Client: A methionine juts from a helix in the middle of this site, among proline, isoleucine and leucine side chains. The target is a response regulator from Brevundimonas sp.

Target sequence: MLLKLNVPKDIKVLVVEDQPILAMELELMLTDSDCEVVGLAMDQASALMLARRCEPDLALVDVNLLDGLTGPQVAHDLVERHGVAVVFMTANPEQIPEGFSGALGVVCKPFDETTLREVVDFARRFRTSGDITRPPRRLKLAPWLSTPPGDIAPH

Starting minibinder, 93 residues: MLKKKLSKKELKKEKLRHARLYKALVKKLEKKTGKKFKKLKKFDENNPDYTVKEFSKIVDKLPKKFGIDPGTQEYFEIIFDAWKEVVEEEKKQ

The predicted pose of the binder on its target:
């Protein structure tokens, strides 16, 4: 019998950002997006610990963190070791390695709530069915998502 | 910056939210450490008189007054918990 109509939150989101006020503003912007921010991490070690503890579906990862330019390595580890969908958010997208470390793409700062909501919806579709159609206009897709089937982008 | 532009009304709401965060954060730090802290009047939610820059500096320095390293995940989780309380209370209004 399927009369239980609880609608759980679709997406657990980890925010990896070393400026706490910005991380909290991200959480506020996500309040109505049918997602749950399950943790805020300021560095690589904390991001990986929270990934194990909270099992997020999506991580929003800044390139520059408290422990340096470690965002790309965080993204790599989250994708490869935890199966997490990653989107970079940064003012300096040129600092992202060519293969995007296995991330789906990047959004340049500054951005608004509409863009962030669209990113979450895109990640939801990708995780549900691999759907990459109609990406958010402000999202620069990773090159490996534009590659013909058969290969995953190098990392 | 995540947001591009804020109206006067939106900026006032943001300042009030941050003043409430300050109050909640001090309370949580006092409870965690047993230390008391005399709150700065400029961050009073009834009469906020500060800049975003001043608020950012206090967020970075306040945990040190309680012996807590602001560059740690421990502090990040404390401030996040305080933030969630402020946001949840704001929704009830």
């Amino acid at each position: 019998m399927l009369l239980k109509l609880n609608v759980p939150k679709d997406i657990k989101v980890l925010v990896v950002e070393d400026q706490p006020i910005l991380a909290m503003e991200l959480e506020l912007m996500l309040t109505d997006s049918d997602c749950e921010v399950v943790g805020l991490a300021m560095d690589q070690a904390s991001a990986l610990m929270l990934a194990r503890r909270c099992e997020p579906d999506l991580a929003l990862v800044d390139v520059n963190l408290l422990d340096g330019l470690t965002g790309p390595q965080v993204a790599h580890d989250l994708v490869e070791r935890h199966g997490v969908a990653v989107v970079f958010m940064t003012a300096n997208p040129e600092q992202i390695p060519e293969g995007f470390s296995g991330a789906l793409g990047v959004v340049c700062k500054p951005f608004d709530e509409t863009t962030l909501r669209e990113v979450v919806d895109f990640a939801r579709r990708f995780r549900t069915s691999g759907d990459i159609t109609r990406p958010p206009r402000r999202l620069k897709l990773a090159p490996w998502l534009s590659t013909p089937p058969g290969d995953i982008a190098p990392h | 910056m995540l947001k591009k532009k804020l109206s006067k009304k939106e900026l006032k709401k943001e300042k009030l939210r941050h003043a409430r965060l300050y109050k909640a954060l001090v309370k949580k730090l006092e409870k965690k450490t047993g230390k008391k802290f005399k709150k700065l009047k400029k961050f009073d939610e009834n009469n906020p008189d500060y800049t975003v820059k001043e608020f950012s500096k206090i967020v970075d320095k306040l945990p040190k007054k309680f012996g807590i390293d602001p560059g740690t995940q421990e502090y990040f989780e404390i401030i996040f918990d305080a933030w969630k309380e402020v946001v949840e209370e704001e929704k009830k209004q």

How do they meet?

Consultant: That methionine is the target's Met24. The binder's third helix lays Phe76, Ile79, Phe80 and Trp83 across the largely nonpolar patch around it, while Leu2, in the binder's opening loop, reaches target Met29 and Phe111. All structures and outcomes here are computed, and none is confirmed by experiment.

Client: Can a candidate with glutamine 73 to lysine out-bind the starting design?

Consultant: Yes, it is predicted to. On the third helix, Gln73 hydrogen-bonds to target Ser46 and the Leu40 backbone. Lysine instead forms a salt bridge with target Asp43, and the pose shifts, bringing binder Phe80 against Pro20 and Met24. Either the charge pairing or the new seating could explain the gain. This becomes the template, the design that further mutations build on.

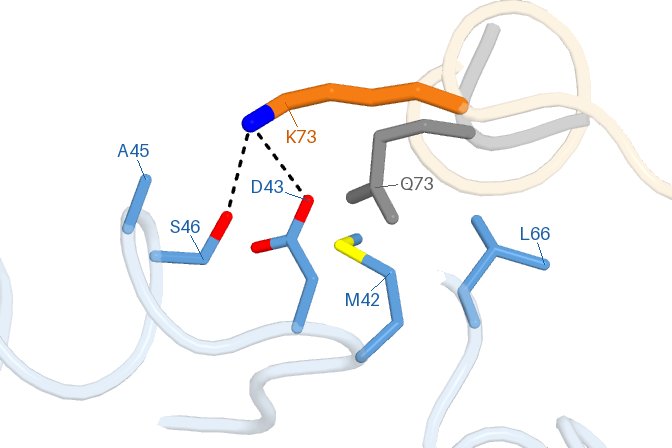
Glutamine 73 to lysine near target Asp43 and Ser46, with the old binder laid onto the new pose, the old side chain gray, the new orange and target residues blue. In every panel, a dashed line is a polar contact in that particular model; some don't hold up in repeat predictions, and the text doesn't count them.

Client: Is lysine 4 to glutamate, with tryptophan 83 to phenylalanine, harmful or helpful to the complex?

Consultant: Very harmful, by prediction. In the template, Lys4 touches target Met29, while Trp83 covers Met24 and Leu28 and hydrogen-bonds to Glu27. Phenylalanine cannot donate that bond, but the candidate has no reliable placement, so neither mutation can be singled out.

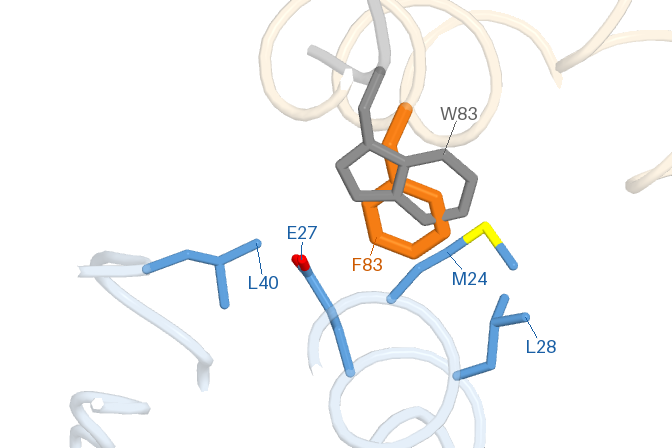
Tryptophan 83 to phenylalanine, beside target Met24, Glu27 and Leu28.

Client: Judge lysine 73 to glutamine, phenylalanine 80 to alanine and tryptophan 83 to phenylalanine together: does binding drop?

Consultant: Yes, predicted binding drops steeply, and no convincing arrangement emerges. Glutamine gives up the charge that pairs with target Asp43, and alanine removes a ring spanning target Pro20, Ala23, Met24, Leu40 and Met42. A lone methyl group may leave too much of that surface uncovered.

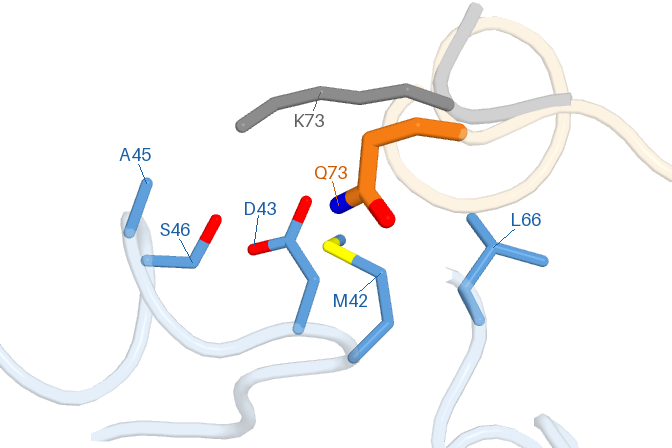
Lysine 73 to glutamine near target Asp43 and Ser46, laid onto the template's pose.

Client: Would leucine 2 to lysine, lysine 73 to histidine and tryptophan 83 to glutamate outcompete the template?

Consultant: No, this candidate is expected to lose badly, and its position on the target is uncertain. Leu2 nestles among target Leu22, Leu26, Met29 and Phe111, and Trp83 lies beside the acidic Glu27. Burying charges in those places is probably costly, though losing the Lys73 salt bridge may contribute.

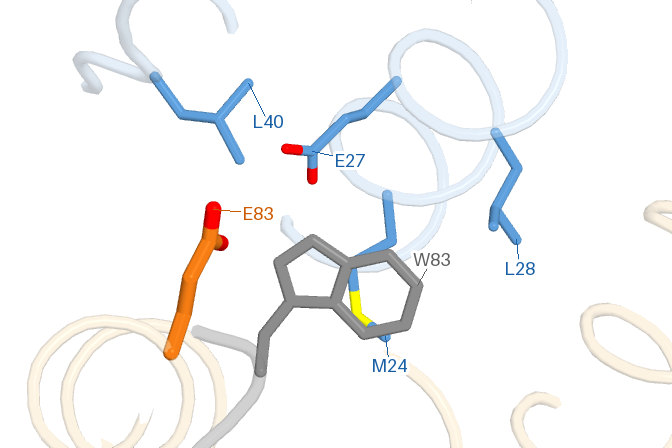
Tryptophan 83 to glutamate, beside target Met24, Glu27 and Leu28.

Client: Rank leucine 21 to histidine plus isoleucine 79 to leucine against the template: which binds more strongly?

Consultant: The template, by a wide predicted margin. Binder Leu21, on the first helix, touches target Met24, and Ile79 meets both Pro20 and Met24. A polar ring or different branching could disturb that fit, but without a dependable structure the cause stays open.

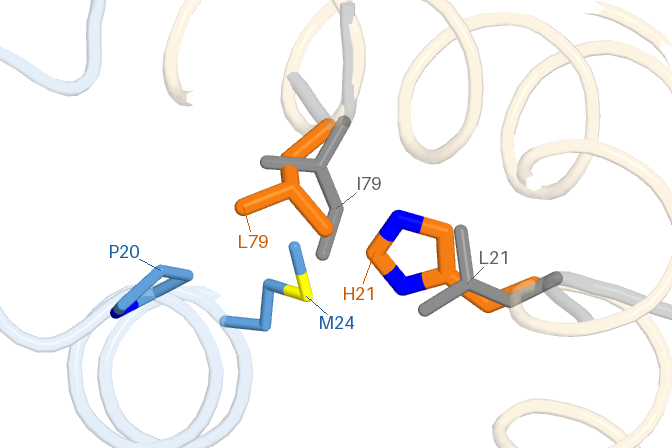
Leucine 21 to histidine and isoleucine 79 to leucine, laid onto the template's pose by target Pro20 and Met24.

Client: Is phenylalanine 80 to valine, with tryptophan 83 to phenylalanine, expected to increase affinity?

Consultant: Yes, an increase is expected, and both join the template. Val80 still reaches target Met24 and Leu40, and Phe83 keeps Met24 and Leu28 without the bond to Glu27. Binder Val87 gains target Leu28, while Lys73 trades its salt bridge for contact with Met42. Smaller nonpolar groups may let the helix settle better. Phe83 also appears in two rejected candidates, so its effect seems to depend on the accompanying mutations.

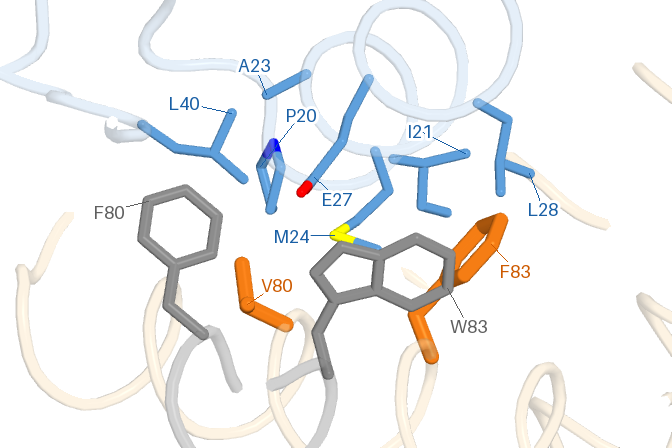
Phenylalanine 80 to valine and tryptophan 83 to phenylalanine, over target Met24, Leu28 and Leu40.

Client: Can lysine 3 to phenylalanine with lysine 4 to glutamate out-bind the template?

Consultant: No, the prediction is a tie, so the template stays. Position 3 leaves target Pro110 for Glu25 and Met29. Glu4 forms a salt bridge with target Arg138 but also approaches Asp112, so attraction and repulsion may cancel.

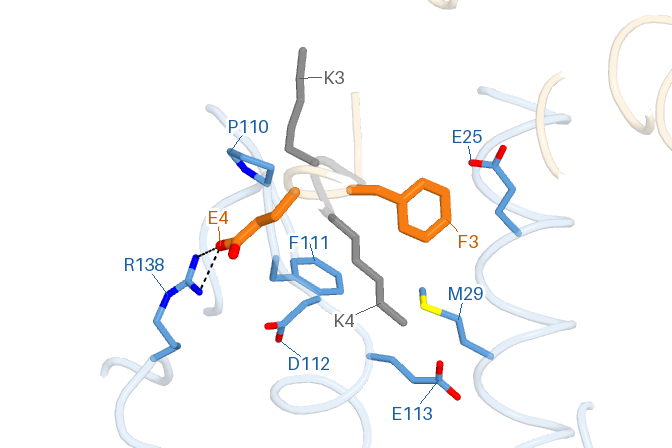
Lysine 3 to phenylalanine and lysine 4 to glutamate, near target Met29, Asp112 and Arg138.

Client: Are leucine 2 to phenylalanine, lysine 3 to asparagine and isoleucine 79 to threonine harmful or helpful?

Consultant: Helpful in the modelled complex, and all are kept. Phe2 retains target Met29 and Phe111 and adds Leu22, Glu25 and Leu26. Asn3 stays against Pro110, while Thr79 holds target Pro20 and adds Ile21. Broader packing is a plausible reason, though the credit belongs to the set.

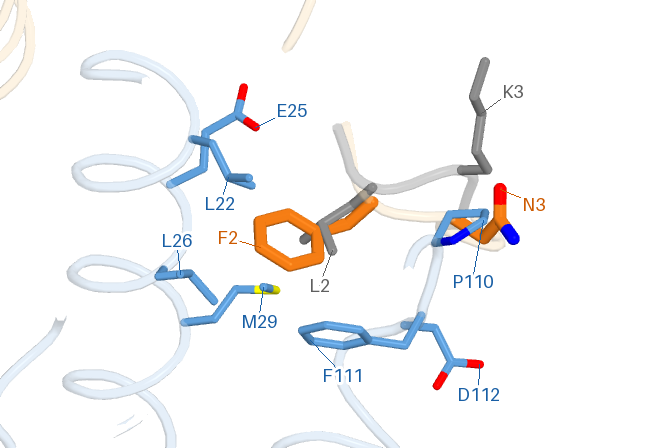
Leucine 2 to phenylalanine and lysine 3 to asparagine, among target Leu22, Met29, Pro110 and Phe111.

Client: Judge histidine 18 to tyrosine with phenylalanine 83 to methionine: does binding drop?

Consultant: No, computed binding holds steady, and neither is adopted. On the first helix, Tyr18 preserves histidine's hydrogen bond to target Glu25. Met83 keeps target Met24 but loses Glu25 and Leu28. Binder Glu14 no longer sits close to Glu25, which might offset the lost packing.

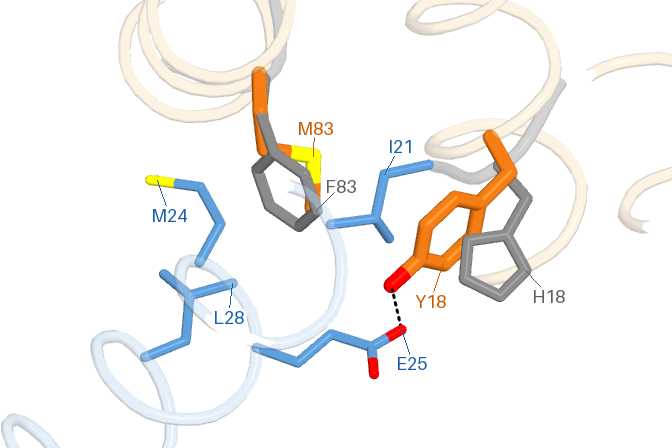
Histidine 18 to tyrosine and phenylalanine 83 to methionine, near target Met24, Glu25 and Leu28.

Client: Would lysine 53 to glutamate with tyrosine 75 to tryptophan outcompete the template?

Consultant: Yes, the prediction suggests it would, making it the new template. Neither original residue has a lasting target contact. Afterwards Glu53, on the second helix, only grazes target Leu22, and Trp75, on the third, still has no regular partner. Their own contacts don't explain the gain, which may be indirect: binder Val52 now meets target Glu25, and Ser56 meets Ile21.

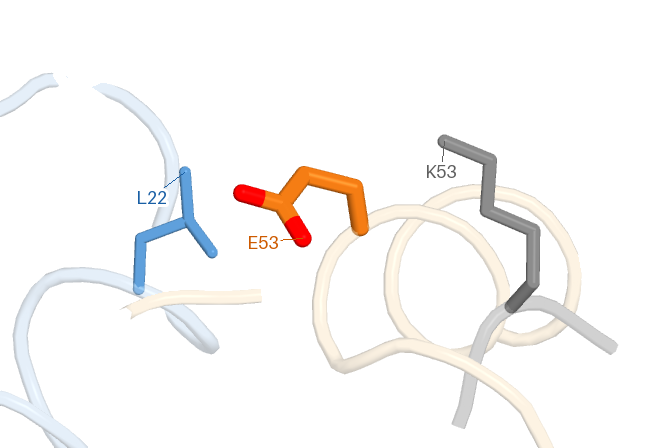
Lysine 53 to glutamate near target Leu22, with the old binder laid onto the new pose.

Client: Rank asparagine 3 to phenylalanine plus lysine 4 to glutamate against the template: which is stronger?

Consultant: The template is predicted to bind more strongly. Its Asn3 now shares a backbone hydrogen bond with target Phe111, and its Lys4 pairs with Glu25. The candidate loses both, moving Phe3 to Glu25 and Met29 and leaving Glu4 near the negative Asp112. The same residues tied earlier, perhaps because the loop then had less to lose and Glu4 had target Arg138 as a partner.

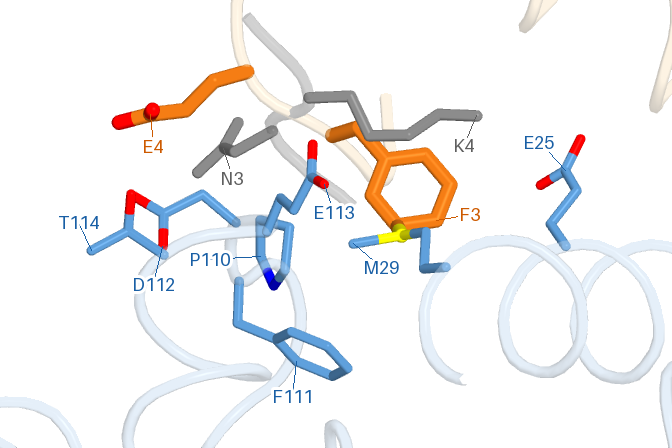
Asparagine 3 to phenylalanine and lysine 4 to glutamate, near target Glu25, Phe111 and Asp112.

Client: Is arginine 17 to glutamine, with leucine 21 to tyrosine, expected to increase affinity?

Consultant: No, a large decrease is expected. Arg17, on the first helix, rests against target Leu28, which the shorter glutamine only brushes. Binder position 21 skims target Ile21 either way, but Thr79 loses its hold on that residue. These modest changes don't fully account for such a fall.

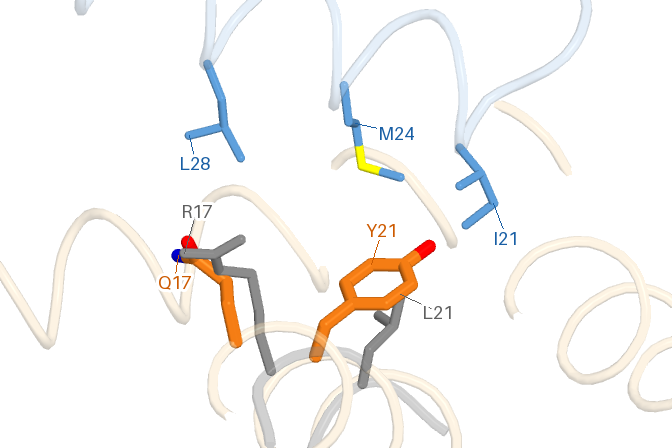
Arginine 17 to glutamine and leucine 21 to tyrosine, beside target Ile21, Met24 and Leu28.

Client: Can glutamate 14 to serine out-bind the template?

Consultant: No, they tie in predicted binding, and Glu14 stays. Serine removes a negative charge near target Glu25 but makes no consistent contact itself. That repulsion apparently costs little, perhaps because water screens it.

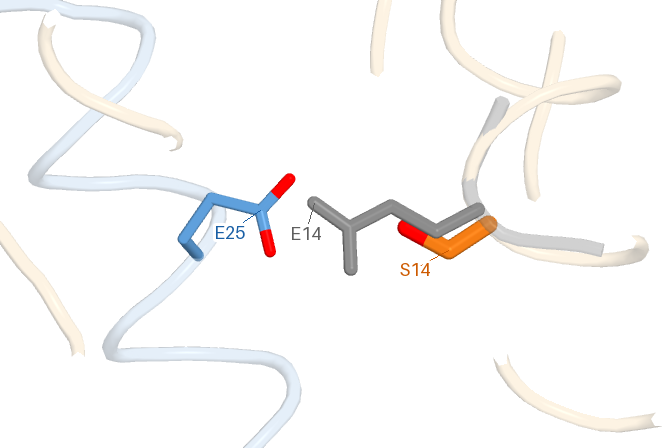
Glutamate 14 to serine, near target Glu25.

Client: Is aspartate 60 to asparagine, with lysine 84 to arginine, harmful or helpful?

Consultant: Neither; the computed effect is roughly neutral, so the template stands. On the second helix, Asn60 gains a hydrogen bond to target Gln19. On the third, Arg84 keeps lysine's contact with target Met24 and adds a salt bridge to Glu27. Such polar pairs may only repay the cost of shedding water.

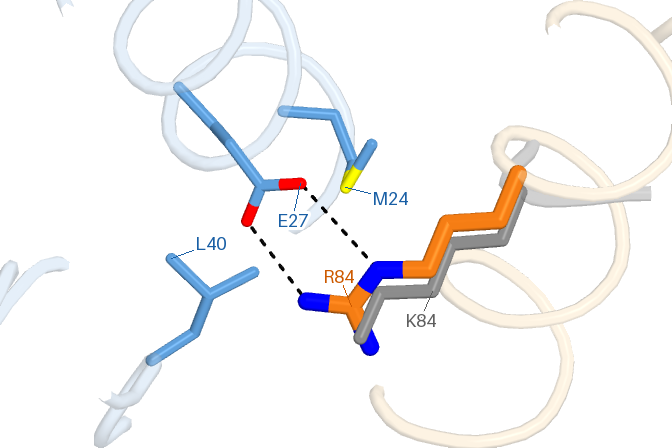
Lysine 84 to arginine, beside target Met24 and Glu27.

Client: Judge serine 56 to leucine with phenylalanine 76 to methionine: does binding drop?

Consultant: Yes, modelled binding drops sharply, leaving no trustworthy pose. Ser56 lies against target Ile21, while Phe76 spreads over Asp18, Pro20, Ala23, Leu40 and Met42. Leucine may crowd the first spot, or flexible methionine may fill the second less well than a flat ring.

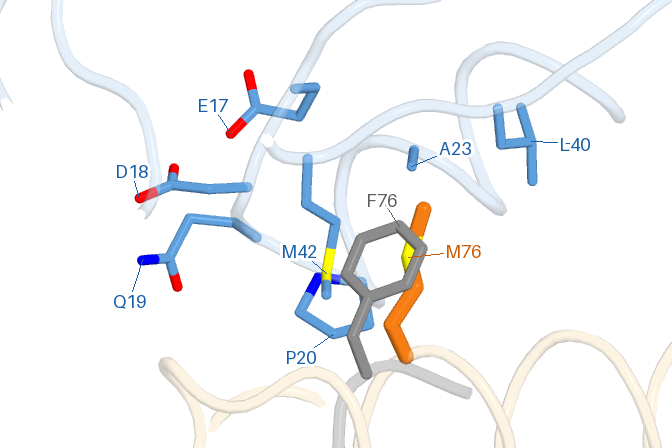
Phenylalanine 76 to methionine, among target Pro20, Ala23, Leu40 and Met42.

Client: Which design comes out best overall?

Consultant: The template that gains Glu53 and Trp75, also carrying Phe2, Asn3, Lys73, Thr79, Val80 and Phe83. Its interface is confidently modelled, and it is predicted to bind far better than the start.

Final sequence: MFNKKLSKKELKKEKLRHARLYKALVKKLEKKTGKKFKKLKKFDENNPDYTVEEFSKIVDKLPKKFGIDPGTKEWFEITVDAFKEVVEEEKKQ

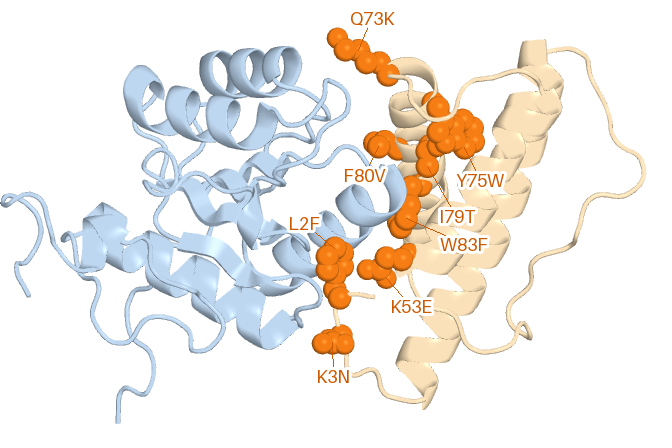
The final complex, with the target pale blue, the binder pale orange and side chains that differ from the start as orange spheres.

Client: What does this target want from a binder?

Consultant: The predictions favor a mostly nonpolar helix face over target Pro20, Ile21, Met24, Leu28 and Leu40: an aromatic ring at binder position 76, compact branched residues at 79 and 80, and phenylalanine or possibly methionine at 83. Binder Arg17 flanks Leu28, and a small residue at 56 sits against Ile21. In the loop, they favor a large hydrophobe at 2 against target Met29 and Phe111, a backbone hydrogen bond from 3, and lysine at 4 facing Glu25.

They disfavor combinations that put charges at 2 or 83, shrink 80 to alanine, replace Phe76, or put a polar ring at binder position 21, although none of those mutations is assessed alone. Extra polar bonds at the rim bring no clear predicted gain.